Target, cytochrome c from Neisseriaceae (possibly a single domain): MKRVLSVAAALFCLAACSPEQGDAVSKAASDTVQTLTSMDGKISISVHNSHFTDIIADSARHPKNVPASSLILLQHDPEARITIYAANNGPAQTDAKAYFAELKTALQSDETQNVRVGIATDNRMNYQTDREDRQGKFNQYCIAIHEANIYTVCAYSHHAGQKELSEVLKELSLSR

Starting design, a 64-residue minibinder: MTKKQRKKFKRLLKKFLKIFRKKAKKEGTEPVTINVLDYLYQNINKPGMTEEDMFKDLAKRLGF

Computed backbone of the complex, before any changes:
Amino acid sequence: MKRVLSVAAALFCLAACSPEQGDAVSKAASDTVQTLTSMDGKISISVHNSHFTDIIADSARHPKNVPASSLILLQHDPEARITIYAANNGPAQTDAKAYFAELKTALQSDETQNVRVGIATDNRMNYQTDREDRQGKFNQYCIAIHEANIYTVCAYSHHAGQKELSEVLKELSLSR
Amino acid sequence: MTKKQRKKFKRLLKKFLKIFRKKAKKEGTEPVTINVLDYLYQNINKPGMTEEDMFKDLAKRLGF
């Protein structure tokens, strides 16, 4: 019977892959990690189950308002349709609290975007900027970092929402 | 930053944001808020650099 053979083949395949082999193989295959590291070695981002490639050499794809001299990471995942960049904006000139206060005020005054600003920590403040551009929706999630230097790390997309964008930056670490 | 330098910074930040946001809107370019803030943050206290020097340099960096 065609139905019995199909069930037996499916059960045979599952039996061959479970319990020891199927779970282990599935977990190993589904849990890949890319580590995206800035050119200066200071910022590392671990992203799970992703297909990022370094596109920093393609100047046509640089974020337009980030000077090339500041840009230290530019990675794109064509399947997720997410781009990640990092910029080094120069040495810190004030304490973090003062810097984040000015950044929050400037962002909240931007009427061209829908802005949400998170609560600042000692050295980080995240924020969301969403807008409409010529290609449609443009969503961006950023982490401002205050160390010896000021860094901006953003994930943006014309398609992915804030949940996906924040997720790709969740495992950001700073080198000493 | 001194209190005087911080007051100057806030004044120029407000002024430059107004001008460059208008230019960005007219040109249809990306928002400029972070660029203006970080530029002034790095350059406000450089000796010999006038407000006009900073404005022209920032406009060039933004492609205006």

The target site combines a helical face running from Y99 to S109, neighbouring strands bearing N89, Y127 and T152, and loops around N65, Q93 and D110. The binder meets it mainly with helix 2, assisted by helix 1. Every structure and binding outcome here is computed, not measured.

## Mutant 1

The edits are E30P, I44L and L58I. Binder E30 rests against target K64, while I44 and L58 make no lasting target contact.

After these edits, the binder shows a predicted gain in affinity over the start and becomes the current lead. The pose shifts: P30 meets target N65, D38 settles against Y99, and T33 loses its hydrogen bond to D110. Proline may favorably restrain the backbone, though the two other edits could contribute.

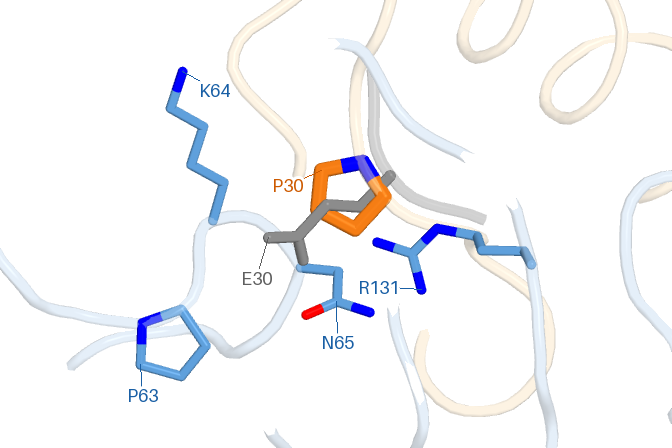
E30P near target K64 and N65, with the old side chain gray, the new one orange and target residues blue. Only one of the repeated predictions is pictured each time, with dashes for its possible hydrogen bonds; a bond that most other predictions lack is treated as absent in the text.

## Mutant 2

This mutant combines L17F, D38E and Y41A. Binder L17 grazes target A106, D38 hydrogen-bonds to N89 and Y99, and Y41 lies against Q93, T94 and Y99.

For this variant, the predicted strength of binding shrinks sharply. No reliable pose emerges. Removing the aromatic ring and lengthening the acid could both disturb the fit around target Y99.

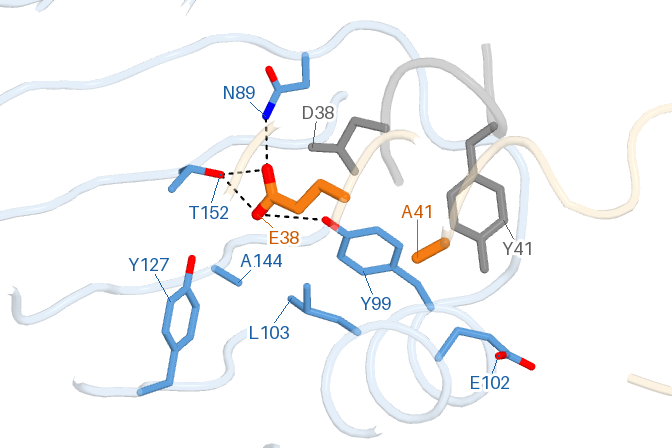
D38E and Y41A, with target N89, Y99 and L103.

## Mutant 3

The edits are R6S and L13A. Binder R6 has no stable target partner, and L13 only brushes E102.

With these included, the binder is expected to underperform the current lead by far. Neither new residue holds a target contact, and L37 moves from target Y99 to A106. Such small changes explain little, although L13 may support the binder's own fold.

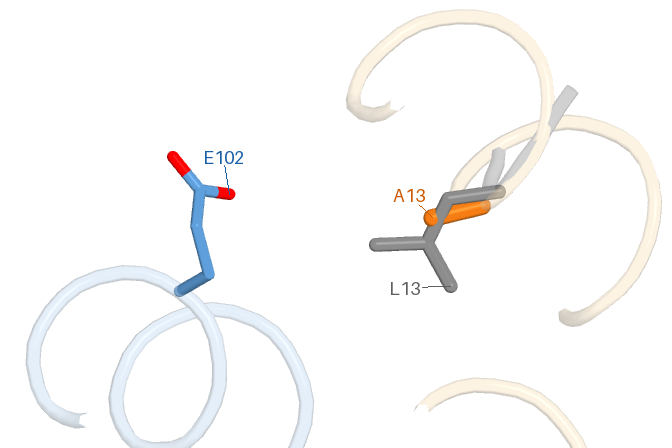
L13A beside target E102.

## Mutant 4

Here the edits are E27R, Q42R and R61L. Binder E27 has no regular partner, Q42 hydrogen-bonds to the backbone of target N89 and P91, and R61 touches P67.

Following these edits, the modelled complex is much less stable. R27 reaches target K64 and L61 still meets P67, while R42 keeps the N89 bond but loses P91 and G90. Arginine may fit this loop poorly, and R27 also brings positive charge near a lysine.

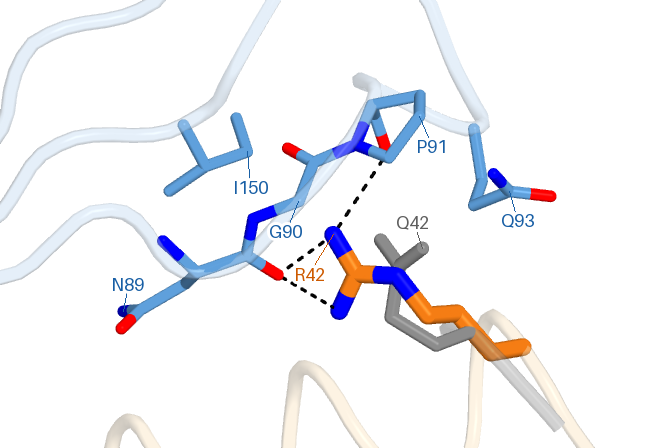
Q42R among target N89, G90, P91 and Q93.

## Mutant 5

This mutant pairs G28L with P31S. Binder G28 makes no persistent contact, whereas P31 touches target Q113 and forms a backbone hydrogen bond to N65.

Against the target, this form is predicted to perform better, and it becomes the current lead. L28 leans on target K64, S31 skims K64, N65 and Q140, and V32 gains contact with N65. Added nonpolar contact or a freer backbone could explain the gain.

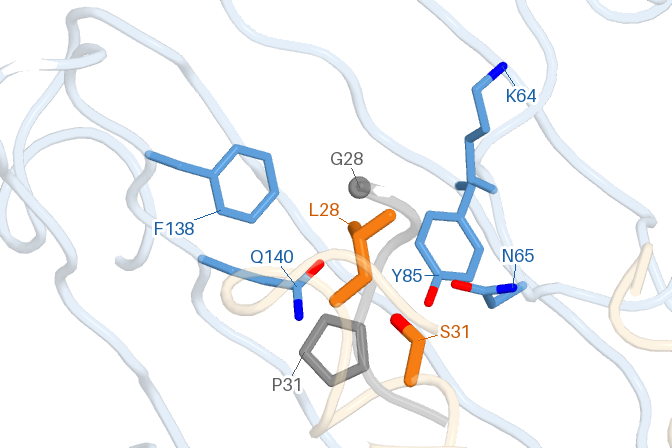
P31S and G28L near target K64, N65 and Q140, with the old binder laid onto the new pose.

## Mutant 6

The edits are R21Y and L28V. Binder R21 forms a salt bridge with target D110 and hydrogen bonds to S109 and the A106 backbone; L28 touches K64.

The predicted affinity goes down. V28 contacts target K64 and N65, and E27 gains a salt bridge to R131, but Y21 merely rests on D110. Losing arginine's charge and hydrogen bonds is the likelier cause.

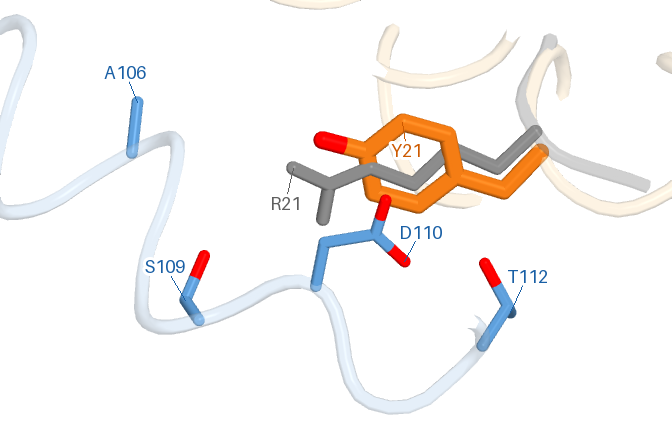
R21Y beside target A106, S109 and D110.

## Mutant 7

This mutant carries N35Y and R61W. Binder N35 hydrogen-bonds to the backbone of target N65, and both old residues touch P67.

After these edits, the binder shows a computed loss in affinity relative to the current lead. W61 stays on P67, and Y35 spreads across N65, V66, P67 and N89 without the hydrogen bond. V32 loses target N65 and I34 loses T152, suggesting that the extra bulk displaces helix 2.

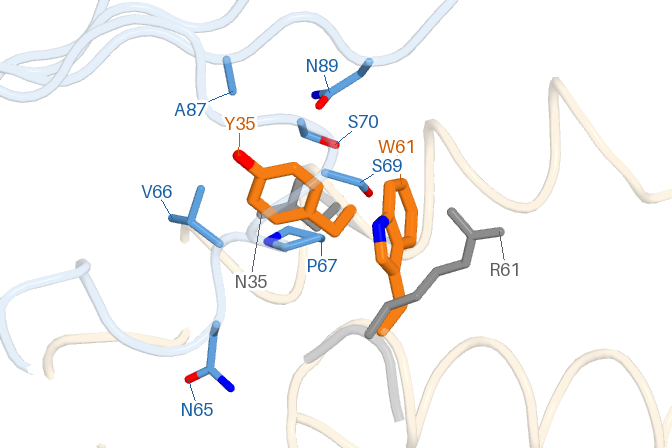
N35Y and R61W near target N65, V66, P67 and N89.

## Mutant 8

The edits are L28G and T29S. Binder L28 lies on target K64, and T29 hydrogen-bonds to D110.

For this variant, the predicted strength of binding persists, and the current lead stands. S29 retains the bond, G28 only grazes K64 and N65, and P30 and S31 settle against T129 and N65, respectively. Leucine thus seems dispensable here, hinting that P31S mattered more in mutant 5.

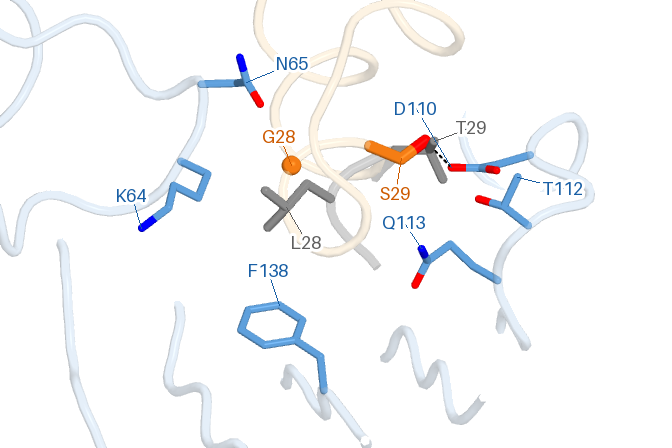
T29S and L28G, with target K64, N65 and D110.

## Mutant 9

L28G and T29S return, joined by R61M. In the current lead, these binder positions contact target K64, D110 and P67, respectively.

With all three included, the binder is expected to track the current lead closely, and it is not adopted. S29 again bonds to D110, and M61 keeps P67. K26 gains a salt bridge to target D133, while I34 loses L103 and T152. Comparison with mutant 8 suggests that position 61 needs no charge.

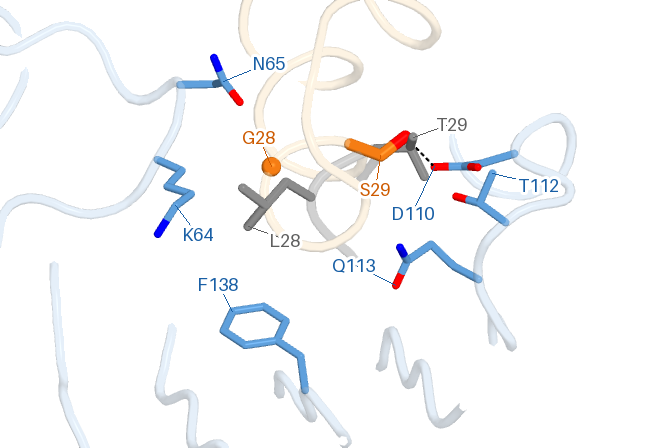
T29S and L28G in this mutant, near target K64, N65 and D110.

## Mutant 10

The edits are E27K, L62W and F64I. Binder E27 touches target F138, L62 lies against N65 and bonds to it through its backbone, and F64 brushes N65.

Following these edits, the complex is predicted to be far less stable. The binder finds no dependable placement. Tryptophan may crowd N65, though the charge reversal or F64I could also be responsible.

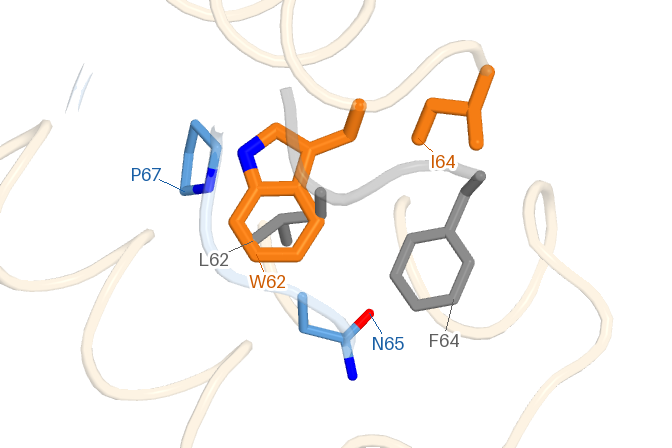
L62W and F64I near target N65 and P67.

## Mutant 11

This mutant combines F9K, L17Q and I34M. Binder F9 rests on target E102, L17 grazes A106, and I34 nestles among L103, Y127 and T152.

Against the target, this form is predicted to perform far worse than the current lead. Its position is unresolved. Making two hydrophobic residues polar may weaken helix 1's packing, and methionine may fit the pocket less well.

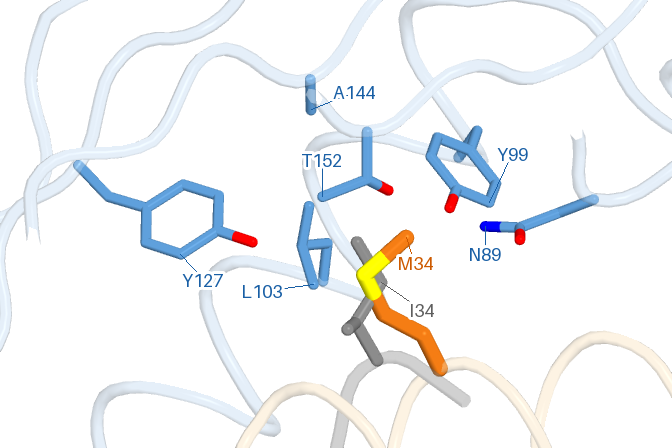
I34M among target L103, Y127 and T152.

## Mutant 12

The edits are L13A, R21Q and Y41R. Binder L13 skims target E102 and A106, R21 pairs with D110, and Y41 covers Q93, T94 and Y99.

The computed affinity drops steeply. No trustworthy pose results. Losing both a salt bridge and an aromatic contact is plausibly costly, but L13A also featured in mutant 3's loss.

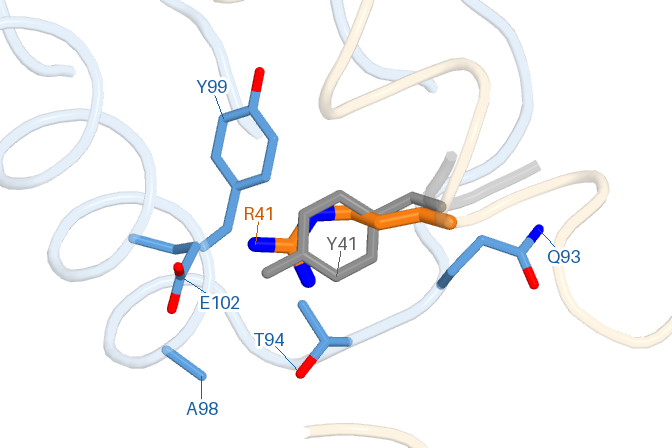
Y41R near target Q93, T94 and Y99, with the variant laid onto the earlier pose.

## Mutant 13

This mutant carries L13M, K26R and L62F. Binder L13 lightly meets target E102 and A106, and L62 contacts N65. K26 bonds through its backbone to Q113 and sits against the similarly charged R131.

After these edits, the binder shows a large predicted loss in affinity. Its placement is uncertain. Arginine leaves the possible repulsion from R131 unrelieved, and phenylalanine may fit poorly beside N65.

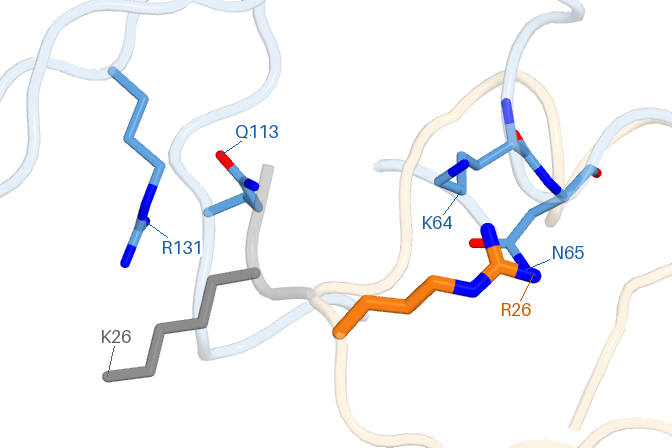
K26R near target Q113 and R131, with the variant laid onto the earlier pose.

## Mutant 14

The edits are K10A, R21D and L62N. Binder K10 and R21 form salt bridges with target E102 and D110, respectively, and L62 contacts N65.

For this variant, the modelled strength of binding shrinks greatly. No clear binding mode appears. The edits remove both positive charges and put an acid where it could repel D110, a likely explanation.

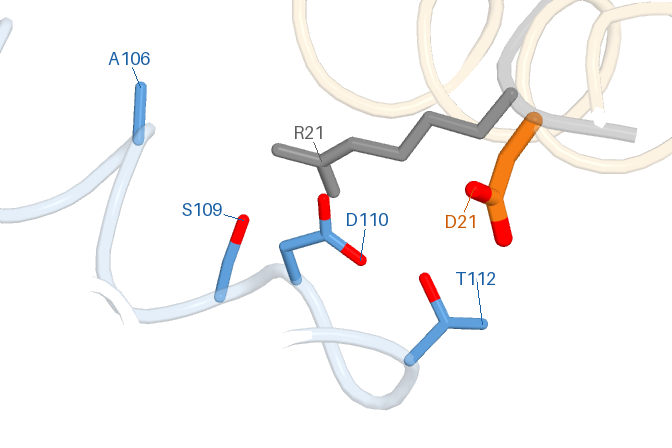
R21D near target S109 and D110, with the variant laid onto the earlier pose.

## Mutant 15

This mutant combines K10R, I34F and Q42E. Binder K10 pairs with target E102, I34 contacts L103, Y127 and T152, and Q42 hydrogen-bonds to N89, P91 and Q93.

With these included, the binder is expected to underperform the current lead badly. R10 and F34 keep their partners, but E42 only brushes Q93, and D38 loses its packing against Y99. Glutamate cannot donate hydrogen bonds as glutamine does, a probable cause, although F34's bulk may contribute.

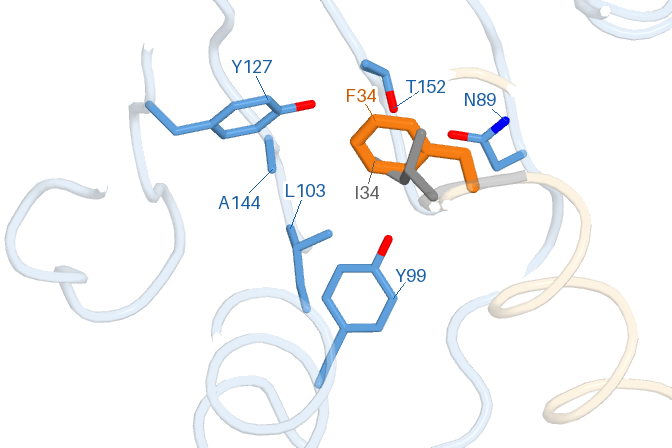
I34F among target L103, Y127 and T152.

## Mutant 16

The edits are L17F and L62F. Binder L17 just reaches target A106, and L62 sits against N65.

Following these edits, the predicted complex is much less stable. No pose can be relied on. Each edit appeared in an earlier large loss, suggesting little room for a ring at one or both positions.

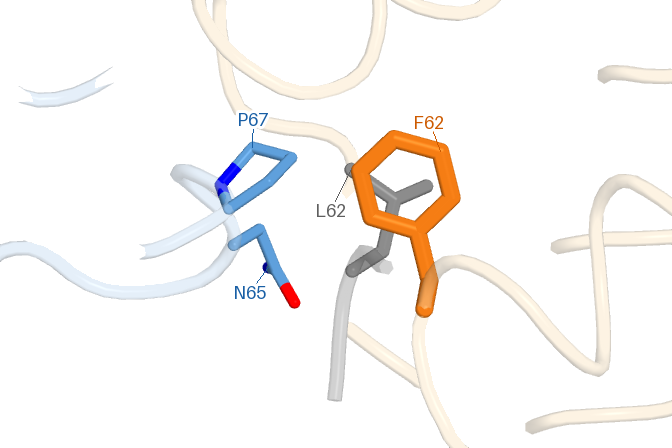
L62F beside target N65 and P67.

## What this target wants

The best design is mutant 5, which carries G28L, E30P, P31S, I44L and L58I and is predicted to bind far better than the start.

Final sequence: MTKKQRKKFKRLLKKFLKIFRKKAKKELTPSVTINVLDYLYQNLNKPGMTEEDMFKDIAKRLGF

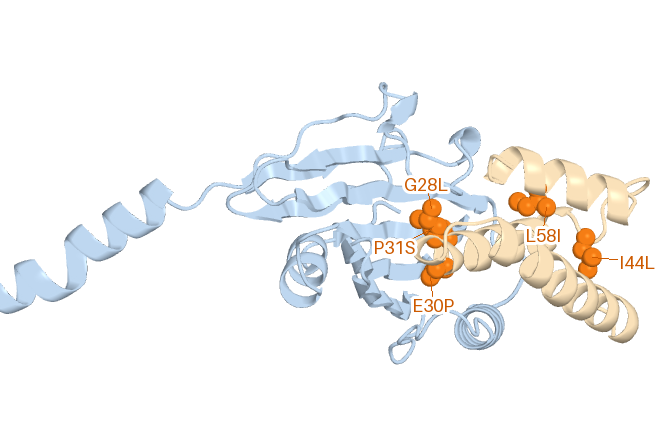
The final complex, with the target pale blue, the binder pale orange and side chains that differ from the start as orange spheres.

Because the edits came in groups, individual preferences remain inferences. The predictions favor a helix 2 that sets hydrophobic I34 and L37 against target L103, and aromatic Y41 against Q93, T94 and Y99. Around these they favor compact hydrogen-bonding side chains: N35 for the target's N65 backbone, D38 for N89 and Y99, and the neutral amide of Q42 for N89, P91 and Q93.

They also favor positive charges at binder positions 10 and 21, facing target E102 and D110, a hydroxyl at 29 for D110, and proline and serine at 30 and 31. Position 28 appears to tolerate glycine, and 61 methionine.

The predictions disfavor designs that replace L13, L17 or L62, despite their modest target contacts, as well as those with a charge at 42, a bulky ring at 34 or 35, or no arginine at 21.